Reshaping a minibinder against a bacterial nucleotidyltransferase domain

The starting design was a 65-residue, four-helix minibinder, lying against a helical face and a neighboring loop of a bacterial polymerase beta nucleotidyltransferase domain-containing protein. All structures and outcomes here are computed predictions, with no binding measured experimentally.

Target: MCGKSSTLQRRKILGLTKTMLKYNKQKLNQIFKKHDVVFAYLFGSQVSGKTNSESDVDIAVYLDENCADFFKTRLTLIEKLQALFRKDVEVIILNEQKSIFFKFVIIKEGQVLFEQNHSKRVGFELETMRDYYDYQPFLRAYNYAYLERGLSKI

Starting design: MREKLERFLREHGISLEDMKEYLADQYNAAEMFEEFLEALRKGDKEYLDEFAKAVKLSKKIRESQ

In silico complex, binder last:
């Protein structure tokens, strides 16, 4: 019943997955649900088809706000997902991600692996797009000026 | 400090521009840059290794665009 209003979302759901990654989807869902994951993306080389990553599987998760310890949960997810995929796994916690660009690339190019709350995922994507298009140019200009000044003093 | 920065970049195979691009994208770039400089001063290898990994990942992702 989850509303698939975006064209990108519909393409991913209609079964045209770009990844060659094999896994037990039922077990994946159990892992994410048990460990406070609200939604998750697969991104990086498993989606782009390029094999330049040190990690074989790159996963971004958004954790429930009631999660007591993001760091511990990240380590647990790495362990469980490495067992599931039988590959090295990197896990990024979107809740604490400070890079607008990185979040934007994940929502633009990533494949949705899990979604327990559609409104939260859509809200995250809308906020990320707003920040990227409306704020990122200002942020980058300010940051570059700060960095150039700091670097000139060392 | 400049010598420490140049050594860090060389040892990790990172360009100064890659580092600046990574930091430029951050909401908290100023804080991160100052933390990085302090890590250079202290020789905090664990922090510096993680920082280098993040710069390399950022570069890899940017190149996949």
């Amino acid at each position: 019943m989850c509303g698939k209003s975006s064209t990108l979302q519909r393409r991913k759901i209609l079964g045209l997955t770009k990844t060659m990654l094999k896994y037990n989807k039922q077990k994946l869902n159990q892992i994410f649900k048990k460990h406070d994951v609200v939604f998750a993306y697969l991104f990086g080389s498993q989606v782009s088809g390029k094999t330049n990553s040190e990690s074989d599987v790159d996963i971004a998760v958004y954790l429930d706000e009631n999660c007591a310890d993001f760091f511990k949960t990240r380590l647990t997810l790495i362990e469980k997902l490495q067992a599931l995929f039988r590959k090295d796994v990197e896990v990024i916690i979107l809740n604490e991600q400070k890079s607008i660009f990185f979040k934007f690339v994940i929502i633009k190019e990533g494949q949705v692996l899990f979604e327990q709350n559609h409104s939260k995922r859509v809200g995250f994507e809308l906020e990320t797009m707003r920040d990227y298009y409306d704020y990122q140019p200002f942020l980058r200009a300010y940051n570059y000026a700060y960095l150039e000044r700091g670097l000139s003093k060392i | 400090m400049r010598e420490k920065l140049e050594r860090f970049l060389r040892e990790h195979g990172i360009s100064l521009e890659d580092m600046k691009e990574y930091l430029a994208d951050q909401y908290n770039a100023a804080e991160m840059f100052e933390e990085f400089l302090e890590a250079l001063r202290k020789g905090d290898k664990e922090y510096l290794d993680e920082f280098a990994k993040a710069v390399k990942l950022s570069k890899k992702i940017r190149e996949s665009q």

The binder's second helix ran along target R140 to L151, and the loop after it met target K98 to F101. Its third helix covered target Y146, its fourth reached F101, F102 and V105, and its N-terminus rested on I154. Each trial modified the best design so far, the incumbent. Replacements always refer to the binder.

Trial 1, E21D/D25N in the second helix, ranked worse than the start. The shorter D21 kept its salt bridge to target R140 but lost a hydrogen bond to Y144. Neutral N25 traded its own R140 salt bridge for a hydrogen bond and lost the backbone link to target I100. The pose shifted too, so neither replacement could be blamed alone.

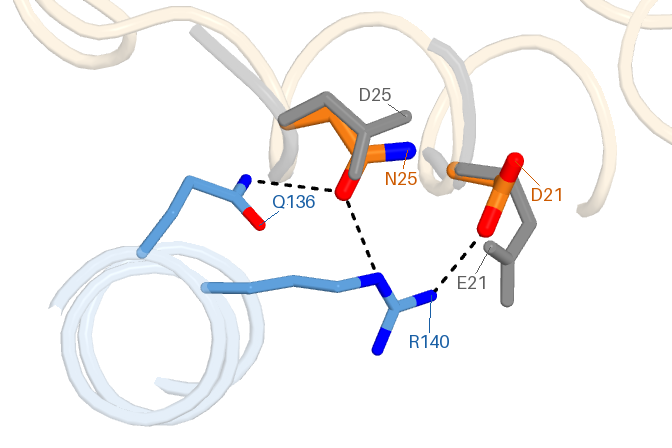
E21D/D25N near target Q136 and R140, with the old binder laid onto the new pose, old side chains gray, new ones orange and target residues blue. Throughout, dashed lines are the polar contacts of just the one model drawn; the text follows the consensus of the predictions, so the two can differ.

Trial 2, R2Y/A24Y, was computed to be favorable and became the incumbent. In the first helix, Y2 gave up arginine's hydrogen bond to the target L151 backbone and only grazed I154. In the second, Y24 retained alanine's contacts with target R140 and Y144 and added packing against N143 and L147. Fuller coverage of that helix plausibly helped, though the two replacements were not separated.

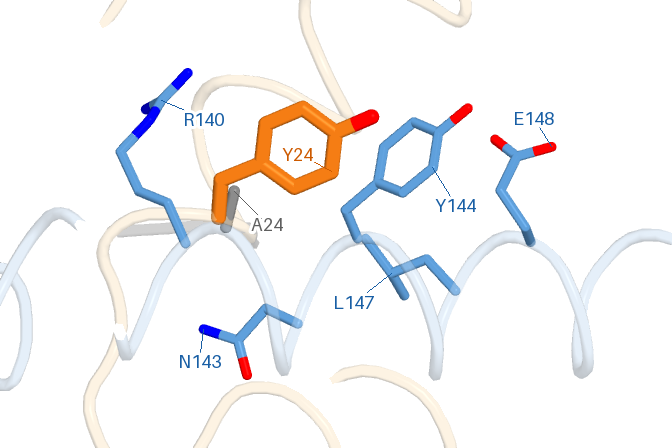
A24Y beside target R140, N143, Y144 and L147.

In trial 3, D25N alone ranked far worse. Asparagine preserved the contacts with target I100, F101 and Q136, but the R140 salt bridge became a hydrogen bond. With shape nearly unchanged, the missing negative charge was the likely cause.

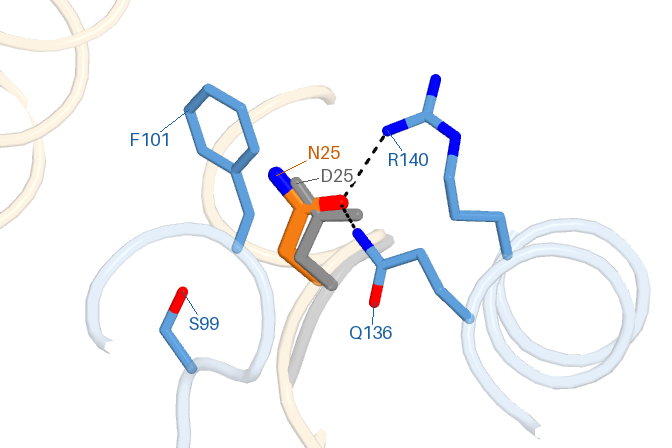
D25N with target F101, Q136 and R140.

F33Y, in the third helix, left the ranking about level in trial 4. Tyrosine still lay against target L147, G150 and L151, exchanging the Y146 contact for a hydrogen bond to the G150 backbone. The hydroxyl seemed tolerated without adding anything, and F33 stayed.

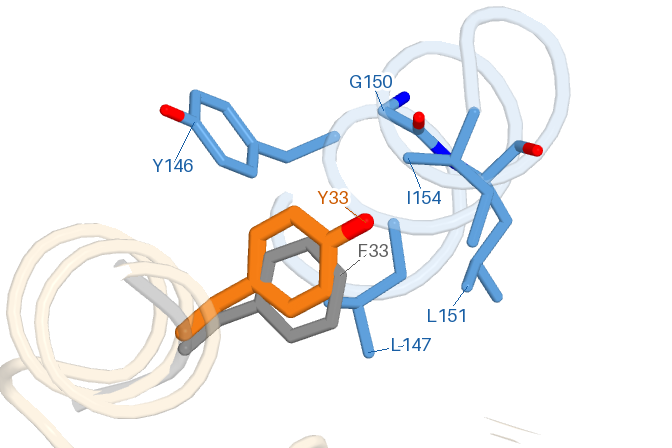
F33Y among target Y146, L147, G150 and L151.

Trial 5 changed the next residue, E34I, and was computed to be strongly unfavorable. Glutamate had accepted a hydrogen bond from target Y146, which isoleucine only brushed. A hydrocarbon side chain cannot partner a tyrosine hydroxyl, which may explain the loss.

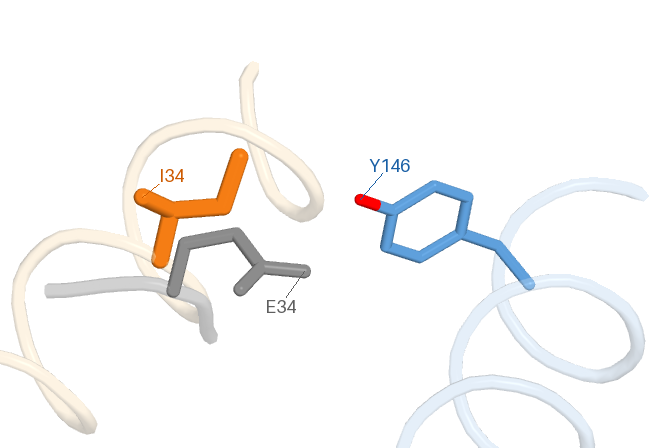
E34I next to target Y146.

With L16Y/L37Y, in the second and third helices, trial 6 ranked far worse. The tyrosines touched the same target residues as the leucines, L151 and I154 respectively, while binder Q65 at the distant tail lost its contacts with F101 and E109. The larger rings may have disturbed the fit, but the local contacts did not explain the drop.

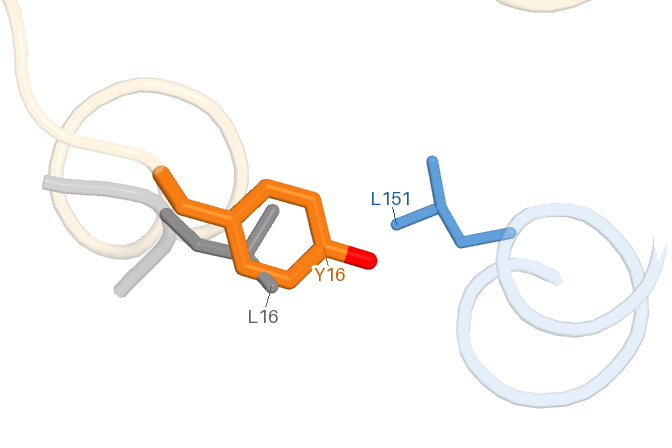
L16Y beside target L151.

Trial 7, F33G, also ranked far worse. Phenylalanine had spanned target Y146, L147, G150 and L151, whereas glycine held no lasting contact. Since tyrosine had been tolerated, this patch appeared to need a large side chain to cover it.

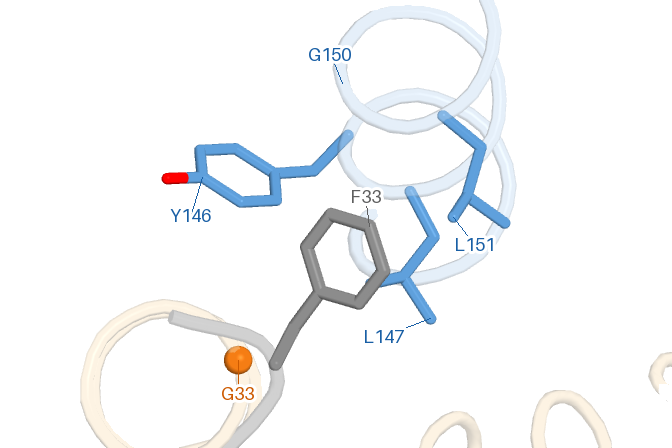
F33G facing target Y146, L147, G150 and L151.

R62M/Q65D, at the binder's C-terminal end, was computed to be unfavorable in trial 8. M62 still touched target F101 and removed a positive charge near R140. D65, however, lost glutamine's packing with F101 and V105 and put a negative charge beside its former hydrogen-bond partner, E109. That repulsion was a plausible, though unisolated, cause.

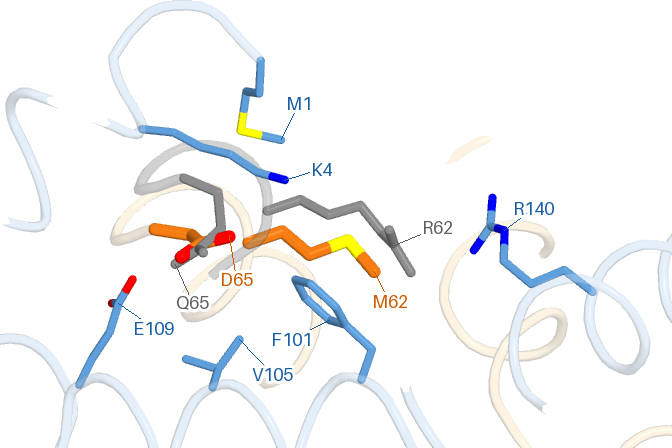
R62M/Q65D near target F101, V105, E109 and R140.

Trial 9 introduced Q26H in the binder's central loop, which ranked better and joined the incumbent. Histidine gave up a hydrogen bond to the target S99 backbone but lay against both K98 and S99, keeping its backbone bond to N143. Its flat ring probably covered this target loop better.

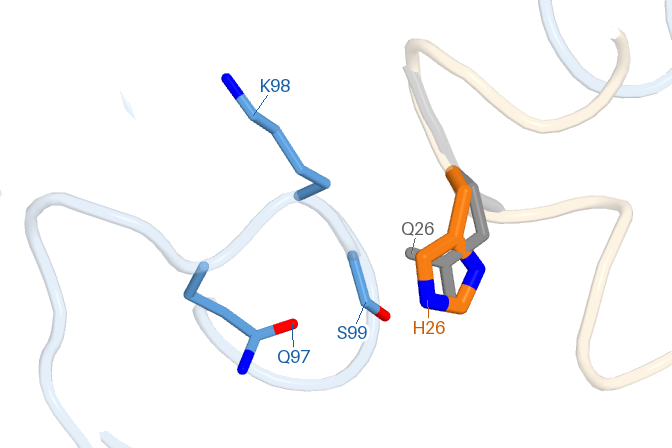
Q26H alongside target Q97, K98 and S99.

H26Q/F33V ranked far worse in trial 10. Restoring glutamine removed the contact with target K98, and valine reached only Y146, abandoning L147, G150 and L151. Binder L5 and L16 also lost their hold on target I154 and L151. Both replacements probably contributed, given the earlier results at these positions.

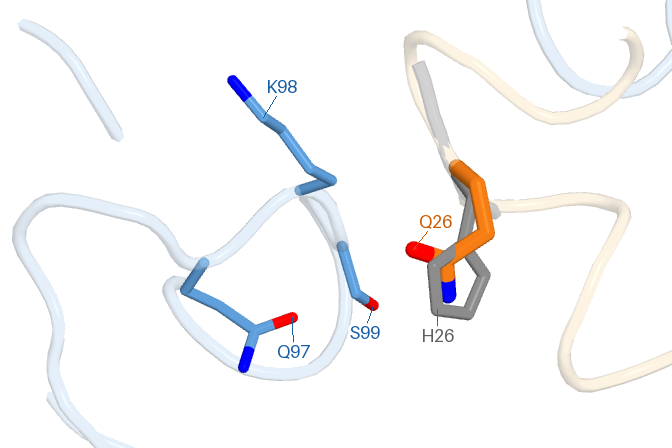
H26Q alongside target Q97, K98 and S99.

Trial 11, A30G in the third helix, made little difference to the ranking. Alanine had rested on target Y146, which glycine scarcely reached. That methyl contact seemed dispensable, but without a gain A30 remained.

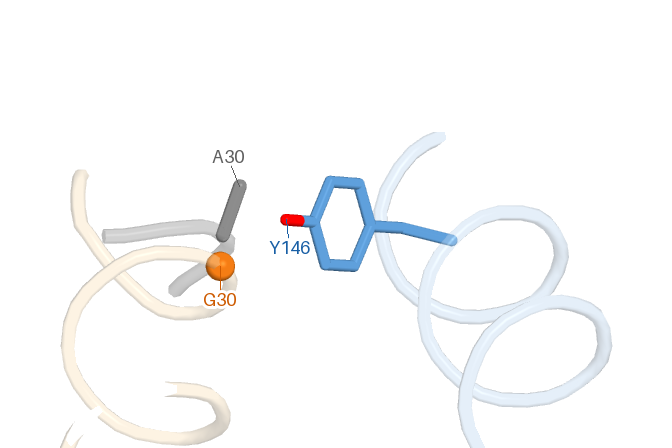
A30G opposite target Y146.

For trial 12, N28L/Q65M was computed to be strongly unfavorable. In the loop, leucine kept only a trace of asparagine's contact with target K98. At the tail, methionine retained F101 and V105 but could not reproduce the hydrogen bonds to K108 and E109. Both sites may prefer polar groups, although their separate effects were unknown.

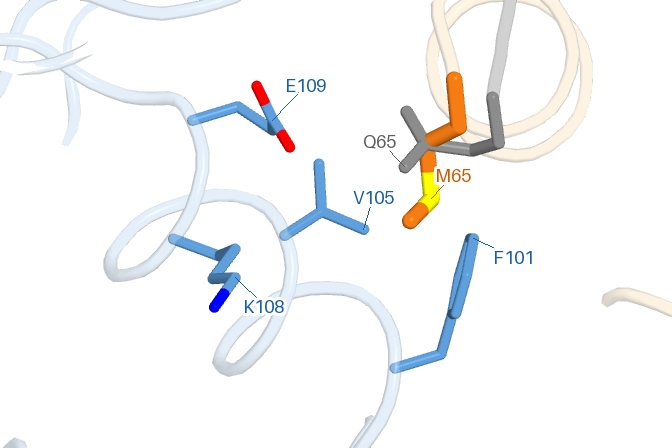
Q65M near target F101, V105, K108 and E109.

Y24I ranked about the same as the incumbent in trial 13, so tyrosine stayed. Isoleucine lost target L147 but still covered R140, N143 and Y144. Neither an aromatic ring nor that L147 contact appeared essential at position 24.

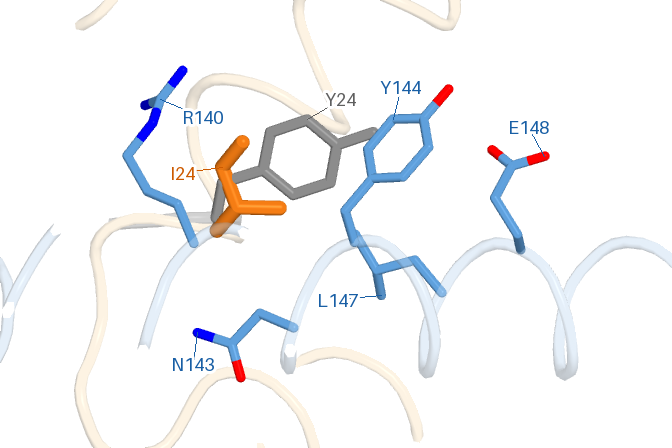
Y24I beside target R140, N143, Y144 and L147.

Trial 14, D25E, was computed to be roughly neutral and was not kept. Glutamate retained target I100 and F101, but hydrogen-bonded to S99 instead of engaging Q136 and R140. Binder Y27 also gained contact with target K103. Set beside D25N, this suggested that negative charge in this basic neighborhood mattered more than one particular salt bridge.

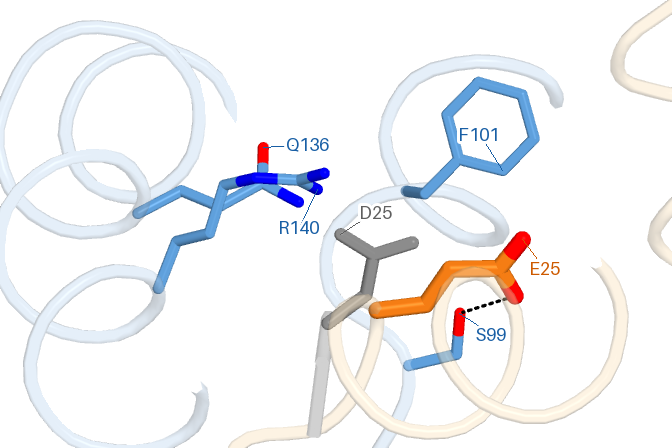
D25E with target S99, F101, Q136 and R140.

In trial 15, N28D/R62Y ranked worse. Loop residue 28 still touched target K98, though its new charge formed no salt bridge, and fourth-helix residue 62 still touched F101. These unchanged contacts left the result unexplained.

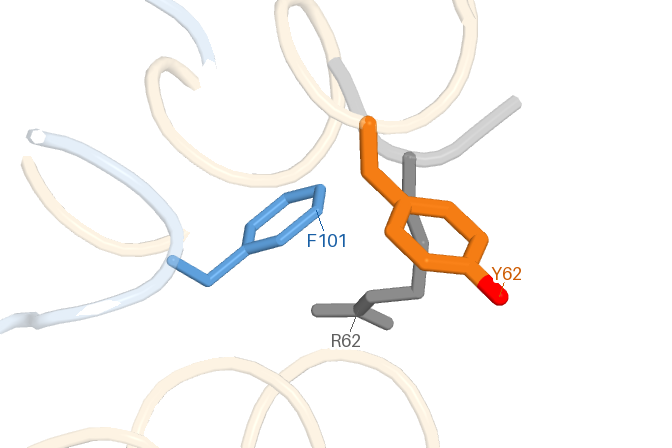
R62Y against target F101.

Y27M/K60E was computed to be unfavorable in trial 16. Tyrosine had nestled among target K98, I100, D131 and Y135, donating a hydrogen bond to D131. Methionine retained only I100 and the backbone bond to K98. In the fourth helix, position 60 lost merely a glancing contact with target N52, making the missing tyrosine the likelier cause.

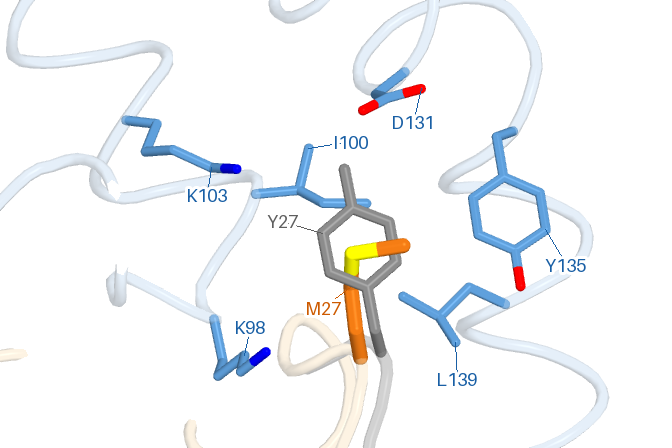
Y27M among target K98, I100, D131 and Y135.

Trial 17 paired Y2L/Y27R and ranked worse. Leucine kept the contact with target I154. Arginine reached I100 and Y135 and formed a salt bridge with D131, but lost the packing against K98. A charge pair apparently did not make up for the ring, though Y2L may have contributed.

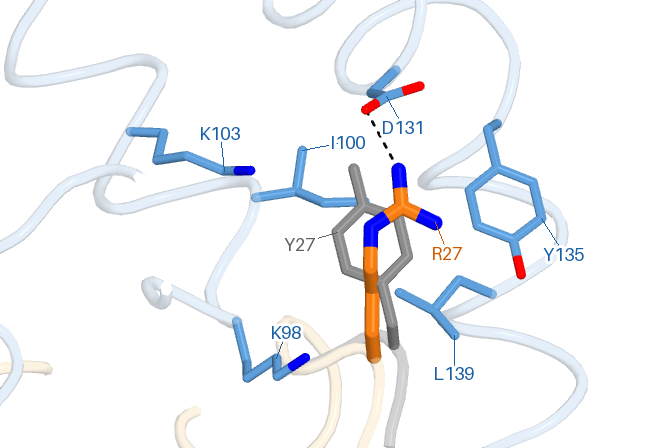
Y27R among target K98, I100, D131 and Y135.

D25F, in trial 18, was computed to be strongly unfavorable. The ring lay against target F101, Q136 and R140 but offered neither the hydrogen bond nor the salt bridge. Both uncharged replacements at position 25 had now ranked far worse while glutamate held level, supporting a need for an acid.

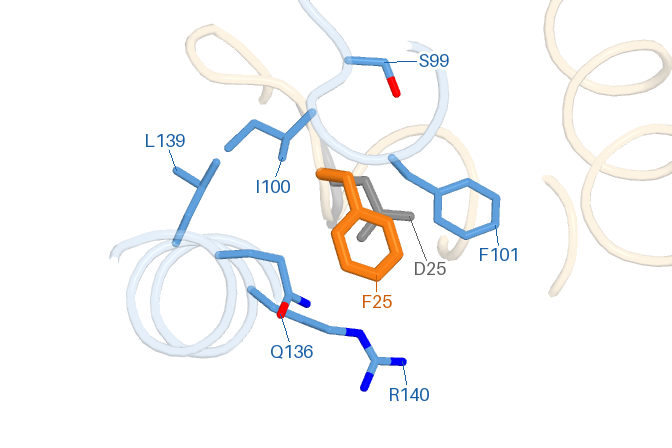
D25F with target F101, Q136 and R140.

Trial 19, Y27N/A30I, ranked far worse. Asparagine kept only the backbone bond to target K98. Isoleucine added target Y142 to its Y146 contact, while binder F33 lost Y146. Emptying the tyrosine's site probably hurt, and crowding at position 30 may have added to it.

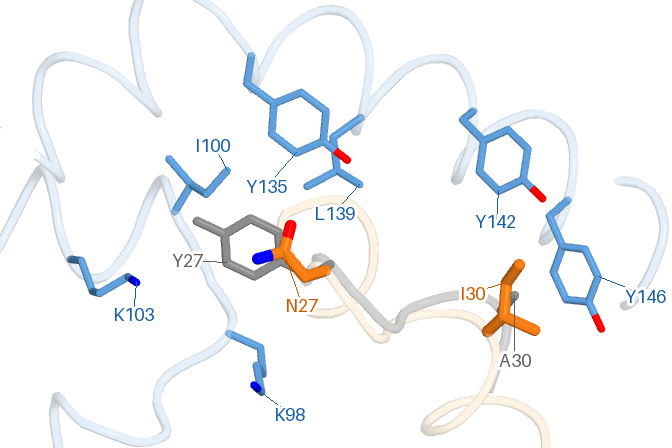
Y27N/A30I near target K98, I100, Y135, Y142 and Y146.

The best design overall carried R2Y/A24Y/Q26H. It ranked better than the start, and its interface was predicted with confidence.

Final design: MYEKLERFLREHGISLEDMKEYLYDHYNAAEMFEEFLEALRKGDKEYLDEFAKAVKLSKKIRESQ

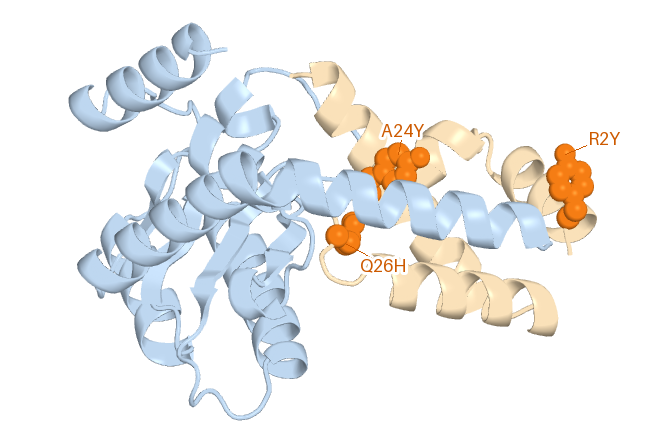
The final complex, with the target pale blue, the binder pale orange and side chains that differ from the start as orange spheres.

For this target, the predictions favored a binder with an acid at position 25 near target R140, an aromatic ring at 33 over L147, G150 and L151, and glutamate at 34 to meet Y146. In the binder's loop they favored histidine at 26 against target K98 and S99. Position 24 accepted tyrosine or isoleucine, and 30 accepted alanine or glycine.

Paired replacements gave less certain support for tyrosine at binder position 27 between target I100, D131 and Y135, for leucines at 16 and 37, and for neutral polar residues at 28 and 65. The changes to avoid, by these predictions, were removing the charge at 25, stripping the ring from 33, making 34 hydrophobic and, more tentatively, placing an acid beside target E109.